A tryptophan on a helix of the target, flavodoxin, marked a binding site that also took in acidic side chains, a short strand and nearby loops.

Target sequence: MRRLLIVHHTPSPHMQEMFEAVVSGATDPEIEGVEVVRRPALTVSPIEMLEADGYLLGTPANLGYISGALKHAFDVCYYLCLDTTRGRSFGAYIHGNEGTEGAERAVDAITTGLGWVQAAETVVVMGKPSKADIEACWNLGATVAAQLMG

Starting minibinder, 93 residues: GEELDEEEIEGFLAQMRFLFWIVARKFGPEEARRVREEARELLREAGGDAMKAHRKLVRKNPKIFRSLKPNERRAILISLRIFARVREEELNQ

The two are predicted to dock like this:
């Protein structure tokens, strides 16, 4: 059984809609042998990070950066994960109202430092998510999960 | 045909975004744009039938599709099957 860990900070209705779409895609019955575990970034443990086979990262881009909750998760786990998790797959979804570039760079910098491999294009949404944006979130979840199948 | 709305096209292209992303990384951004536009046109020609459009896209782009890893092909097909099933469910409501 492979494990996909979704580490997310979901403080808004827009993030909730995106998060739900990602989970729905990742847990679709067509995808077998992949257990999806979802954890708020403030409560994820280092053990959960070390034991996951792949990751999905969800964050708003409010105030020009990733959420403090997601940053905290990595501040706690980064050093512990460096050697053990290298080469593991990840995807990300980001919502912003004014700009997302800082959050995008932060995710890229952190995951590059950990040696994680991007498994799908990051979904970036500005403002109210369109139907296509929600379908892209769904595709992100399904794509990352499907790639973990044994 | 010509009445296929933009949201249907955008939804299909969203489910194909993984393919376009792979194509950009392996063959460059211009090839990815070409394939994206071809997928759009093939969906219009197929009257919104995503699986038919995909089968034509594969036939027209043999070098691209032969280059895919097995898990990449699986992820693309799973995403399309999920999309087709959800669209069928929406129409039955």
């Amino acid at each position: 059984m492979r494990r996909l860990l979704i580490v997310h900070h979901t403080p808004s209705p827009h993030m909730q809609e995106m998060f739900e779409a990602v989970v729905s895609g990742a847990t679709d019955p067509e995808i077998e042998g992949v257990e999806v575990v979802r954890r708020p970034a403030l409560t994820v443990s280092p053990i959960e990070m070390l034991e996951a086979d792949g990751y999905l990262l969800g964050t708003p881009a409010n105030l020009g950066y990733i959420s403090g909750a997601l940053k905290h998760a990595f501040d706690v786990c980064y050093y512990l994960c460096l050697d053990t998790t290298r080469g593991r797959s990840f995807g990300a979804y980001i919502h912003g109202n004014e700009g997302t570039e800082g959050a995008e760079r932060a995710v890229d910098a952190i995951t590059t430092g950990l040696g994680w491999v991007q498994a799908a294009e990051t979904v970036v949404v500005m403002g109210k998510p369109s139907k296509a944006d929600i379908e892209a979130c769904w595709n992100l979840g399904a794509t990352v999960a499907a790639q973990l199948m044994g | 045909g010509e009445e296929l709305d933009e949201e249907e096209i955008e939804g299909f292209l969203a489910q194909m975004r993984f393919l376009f992303w792979i194509v950009a990384r392996k063959f460059g951004p211009e090839e990815a744009r070409r394939v994206r536009e071809e997928a759009r046109e093939l969906l219009r020609e197929a009257g919104g039938d995503a699986m038919k459009a995909h089968r034509k896209l594969v036939r027209k782009n043999p070098k691209i599709f032969r280059s895919l890893k097995p898990n990449e092909r699986r992820a693309i097909l799973i995403s399309l099957r999920i999309f087709a099933r959800v669209r069928e469910e929406e129409l039955n409501q």

All structures and binding effects described here were computed, and none was measured.

That tryptophan, target W138, lay against both of the binder's contact helices. Helix 1 also met target Q118 to T122 and the helical face from E135 to Q147, while helix 5 reached target D28, E30 and M149. Substitutions always refer to the binder, and each variant was compared with the working design, the best up to that point.

## Variant 1: R74D

Binder R74, on helix 5, rested against target M149 and hydrogen-bonded to its backbone. Carrying R74D, the modelled complex appeared far less stable than the starting one. No reliable pose emerged. Aspartate is short and cannot donate that hydrogen bond, and its charge probably suited this acidic site poorly.

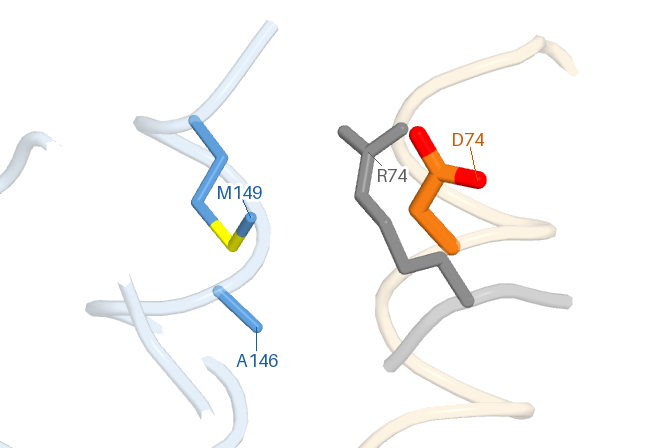
R74D near target A146 and M149, with the old side chain gray, the new one orange and target residues blue. Each close-up shows one of several predicted models, with close polar atoms joined by dashes; the description keeps to bonds found in a majority of the models.

## Variant 2: F18I and W21I

On helix 1, F18 touched target A120, T143 and Q147, and W21 covered target Q118 to E121. Following F18I and W21I, the binder was predicted to bind far more weakly. Its placement became uncertain. Isoleucines probably could not replace the broad aromatic surfaces, though this pair did not separate the two effects.

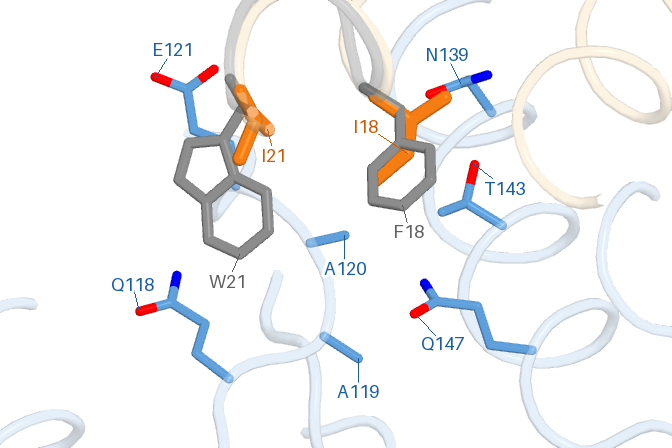
F18I and W21I laid onto the earlier pose, with target Q118 to E121, N139, T143 and Q147.

## Variant 3: G11R and Q15R

On helix 1, G11 only grazed target E135, while Q15 touched target W138 and hydrogen-bonded to N139 and the E135 backbone. G11R with Q15R outperformed the starting binder in prediction and became the working design. Both arginines formed salt bridges with target E135, and binder A14, R17 and F18 gained contacts. Charge pairing probably helped, but neither substitution could be credited alone.

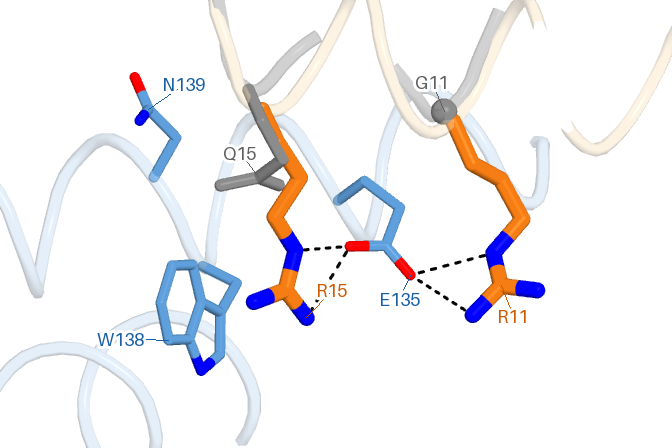
G11R and Q15R with target E135, W138 and N139.

## Variant 4: F83R

Binder F83, on helix 5, had no lasting contact with the target. With F83R, the computed complex appeared more stable, and the substitution was kept. R83 made no lasting contact either. Binder R11 met target K131 but lost its salt bridge, R15 left target W138, and S79 lost its hydrogen bond to target N139. These shifts did not explain the gain.

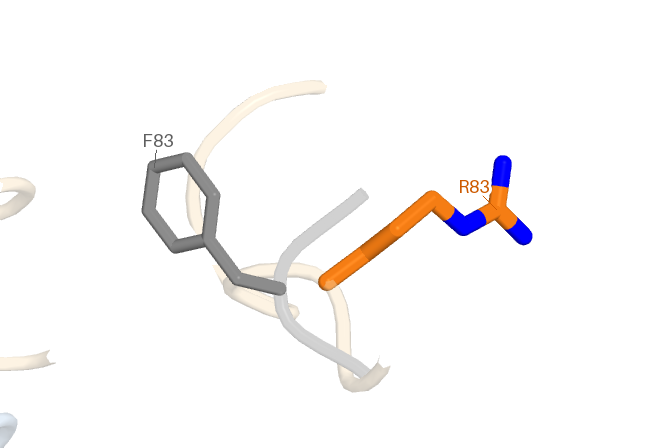
F83R, with no target residue close enough to draw.

## Variant 5: E90D

Binder E90, late in helix 5, did not engage the target. After E90D, predicted binding was about as strong as before, and the working design stayed. D90 also found no partner, so shortening the acid probably mattered little.

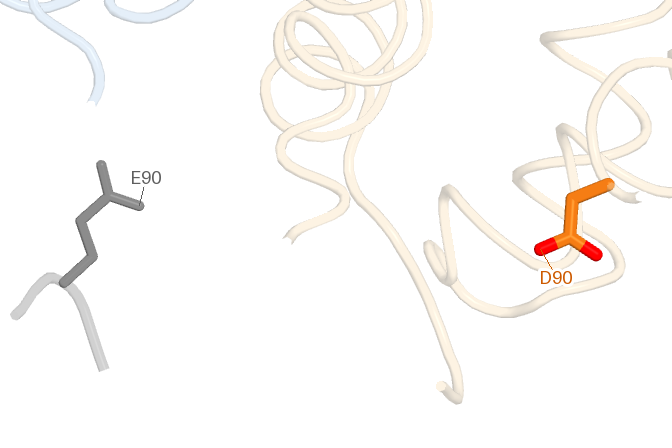
E90D, with the old binder laid onto the new pose and no target residue nearby.

## Variant 6: A75Y

Binder A75, on helix 5, sat against target T143. The A75Y variant fell far below the working design in predicted binding. It had no dependable pose. A tyrosine ring probably could not fit where a methyl group had let the helices approach closely.

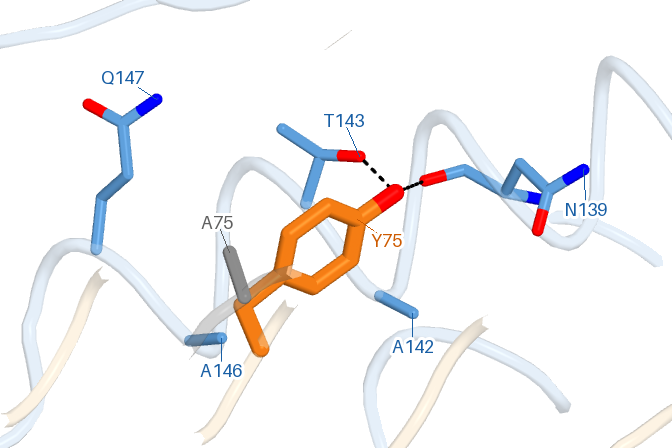
A75Y with target N139, A142, T143, A146 and Q147.

## Variant 7: W21R

Binder W21 lay along the target loop from Q118 to E121. Carrying W21R, the modelled complex appeared far less stable than the working design. The binder could not be placed with confidence. Although arginine might have paired with target E121, the loop seemed to need the flat indole ring.

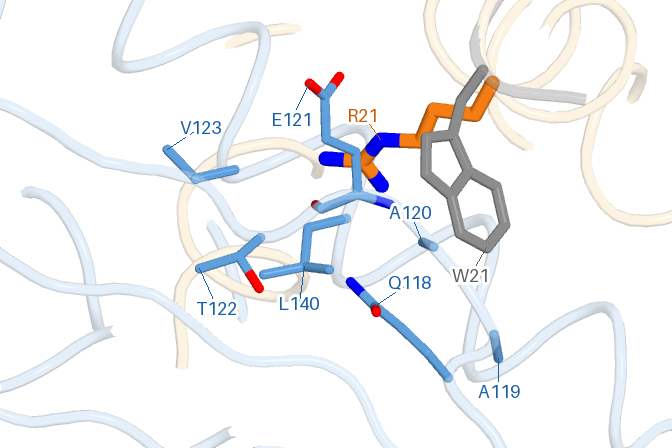
W21R laid onto the earlier pose, with target Q118 to V123 and L140.

## Variant 8: R15D and R74E

Binder R15 formed a salt bridge with target E135 and a backbone hydrogen bond to N139, while R74 now only brushed target M149 and G150. Following R15D and R74E, binding was expected to be far weaker. No trustworthy arrangement was found. Reversing both charges probably brought repulsion from the acidic site, with each one's share unknown.

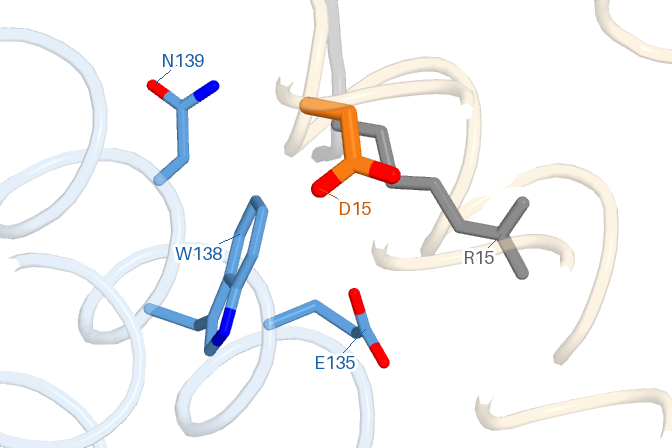
R15D laid onto the earlier pose, with target E135, W138 and N139.

## Variant 9: I78V

In the working design, I78 on helix 5 leaned on target E30 and I31. I78V underperformed that design in prediction. V78 only skimmed target E30, I31, A146 and M149. Losing a carbon probably loosened the packing, and new contacts from binder R11, R15 and S79 did not appear to compensate.

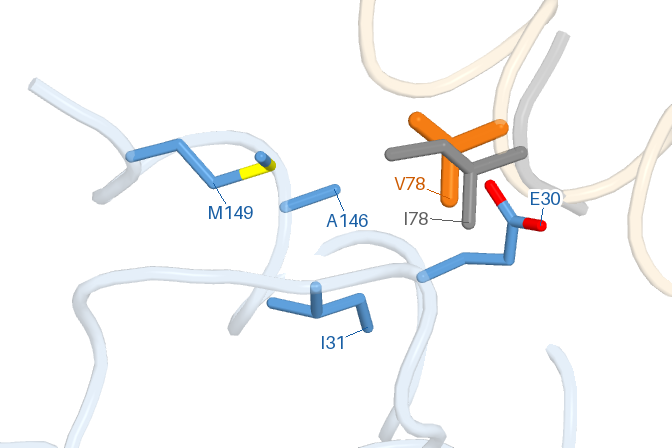
I78V with target E30, I31, A146 and M149.

## Variant 10: E90L

Binder E90 still had no regular partner on the target. With E90L, the computed complex appeared about as stable as the working design, which was retained. L90 stayed out of the interface, so its hydrophobic surface probably had nothing to cover. Binder A14, I78 and S79 gained packing without evident benefit.

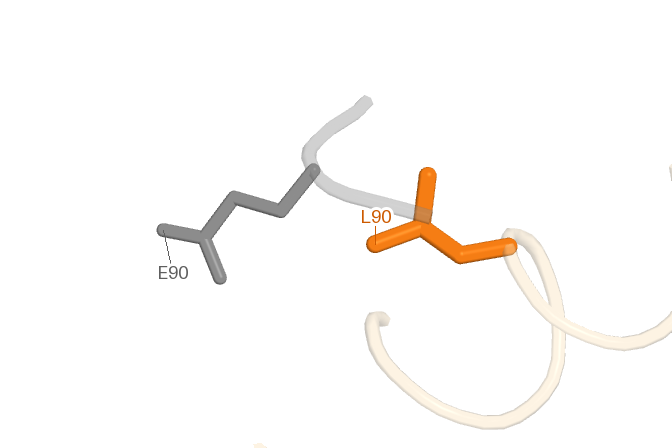
E90L, with the old binder laid onto the new pose and no target residue in range.

## Variant 11: E90Q

E90Q replaced the same unengaged glutamate with a neutral amide. This binder was predicted to bind about as strongly as before and was not carried forward. Q90 made no persistent contact, suggesting that charge mattered little here.

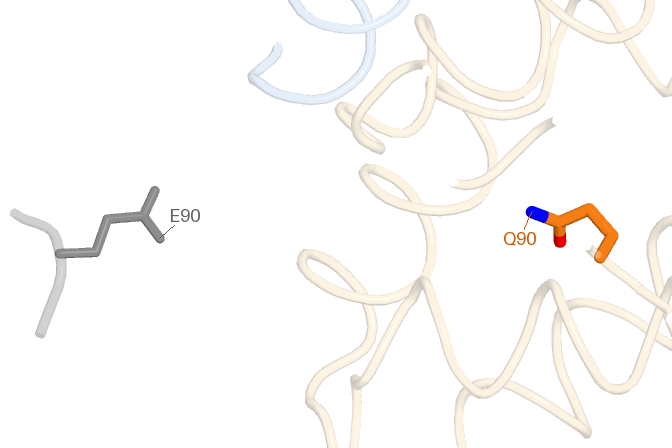
E90Q, with the old binder laid onto the new pose and no target residue close by.

## Variant 12: R17L

Binder R17, on helix 1, formed a salt bridge with target E121, hydrogen-bonded to the backbone of E121 and T122, and touched V123 and A136. In prediction, R17L trailed the working design by a wide margin. L17 kept only the A136 contact, and binder R15 lost its hydrogen bond to target N139, though some contacts formed elsewhere. The likely cost was the polar network, which leucine cannot supply.

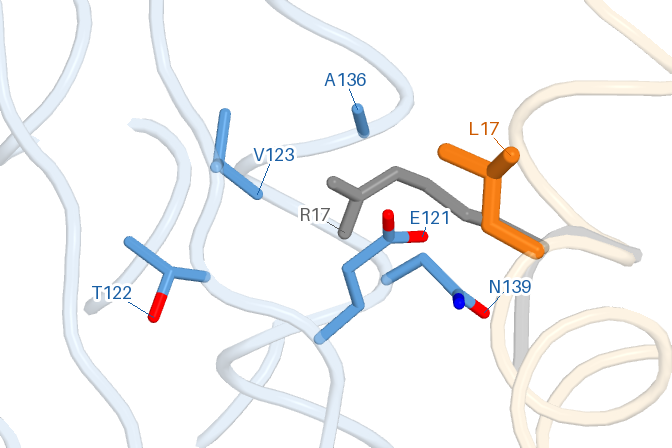
R17L with target E121, T122, V123, A136 and N139.

## Variant 13: R11Q and W21N

Binder R11 lay against target K131 and A132, and W21 against target Q118 to E121. Carrying R11Q and W21N, the modelled complex appeared far less stable. Its pose was unresolved. Loss of the indole fitted the other results at position 21, although R11Q may have contributed.

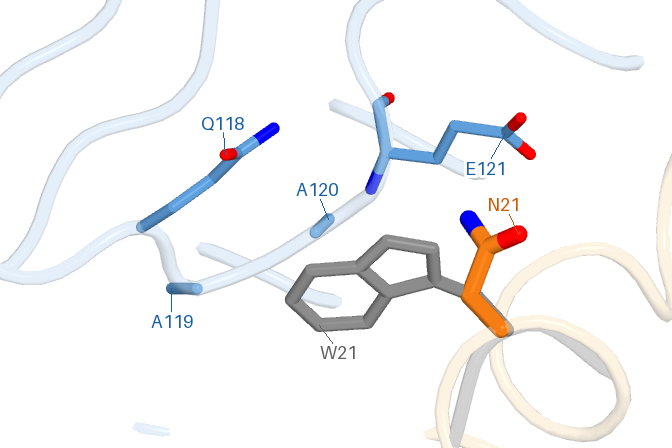
W21N laid onto the earlier pose, with target Q118 to E121.

## Variant 14: A14R and I82R

Binder A14 on helix 1 touched target A132 and E135, and I82 on helix 5 touched target D28 and W138. Following A14R and I82R, predicted binding was far weaker. No convincing pose remained. Crowding at the snug alanine position was plausible despite the nearby acids, but either arginine could have been responsible.

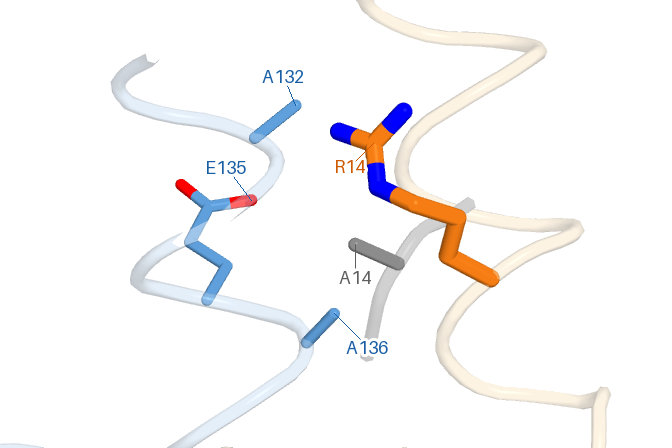
A14R with target A132, E135 and A136.

## Variant 15: E7Q and I82H

Binder E7, on helix 1, scarcely reached target K131, while I82 rested on target D28 and W138. E7Q with I82H outperformed the working design in prediction, and both were kept. Q7 had no lasting contact, and H82 retained only W138. Binder A14, R15 and S79 regained contacts with target A136, W138 and N139, respectively. Histidine's ring may have suited the tryptophan, but neither substitution was tested alone.

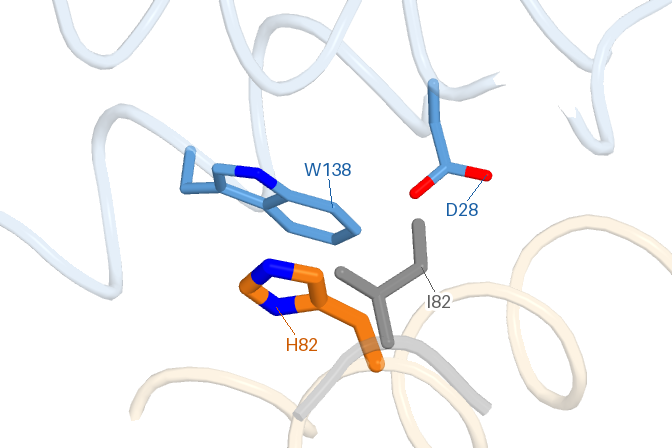
I82H with target D28 and W138.

## Variant 16: R81E

Binder R81, on helix 5, formed a salt bridge with target E30. With R81E, the computed complex appeared more stable, and the substitution was kept. E81 had no consistent target contact, and binder R85 lost its salt bridges to target D28 and E30. These losses left the improvement unexplained.

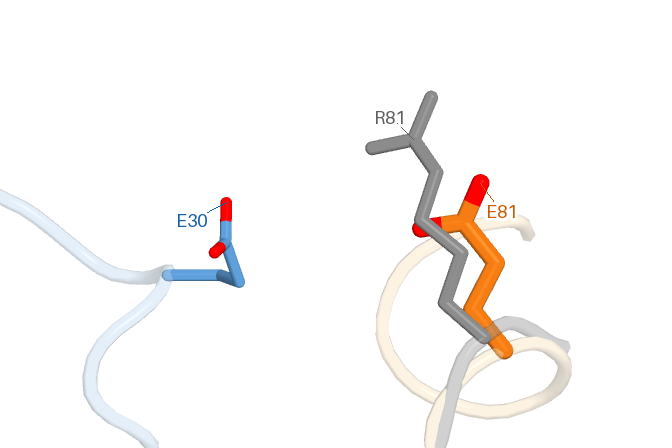
R81E with target E30.

## The resulting design

Variant 16 was the best overall, carrying E7Q, G11R, Q15R, R81E, I82H and F83R. Its predicted binding was far better than that of the start, and its interface was modelled with confidence.

Final sequence: GEELDEQEIERFLARMRFLFWIVARKFGPEEARRVREEARELLREAGGDAMKAHRKLVRKNPKIFRSLKPNERRAILISLEHRARVREEELNQ

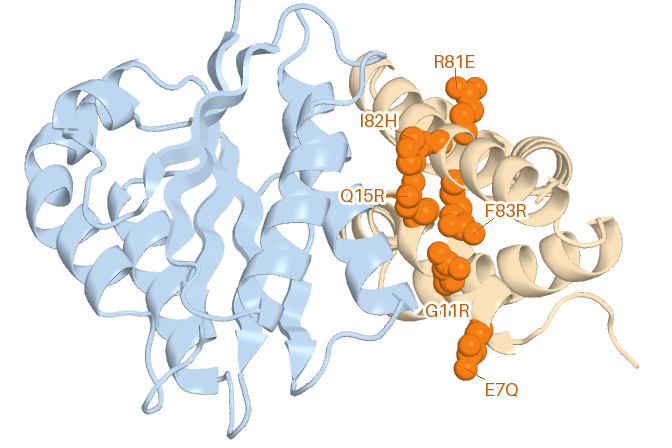
The whole final complex, with the target pale blue, the binder pale orange and side chains that differ from the start as orange spheres.

## What the target wanted

On binder helix 1, the predictions favored tryptophan at 21 across target Q118 to E121, and arginine at 17 to engage target E121 and the T122 backbone. They also favored arginines at 11 and 15 beside target E135 and phenylalanine at 18 against target T143 and Q147, although those positions were changed only in pairs.

On helix 5, they favored a small residue at 75 against target T143, isoleucine over valine at 78, and arginine at 74, which in the final model paired with target E30 and touched M149. Binder S79 and H82 lay against target W138. Glutamate at 81 and arginine at 83 were preferred for less certain reasons, though R83 ultimately formed a salt bridge with target E135. Position 90 was indifferent to everything tried.

The predictions disfavored bulk at 75 and possibly 14, an acid at 74 and possibly 15, and the loss of W21 or R17. Positive charge appeared useful only at particular positions, so a nearby target acid was not enough to justify an arginine.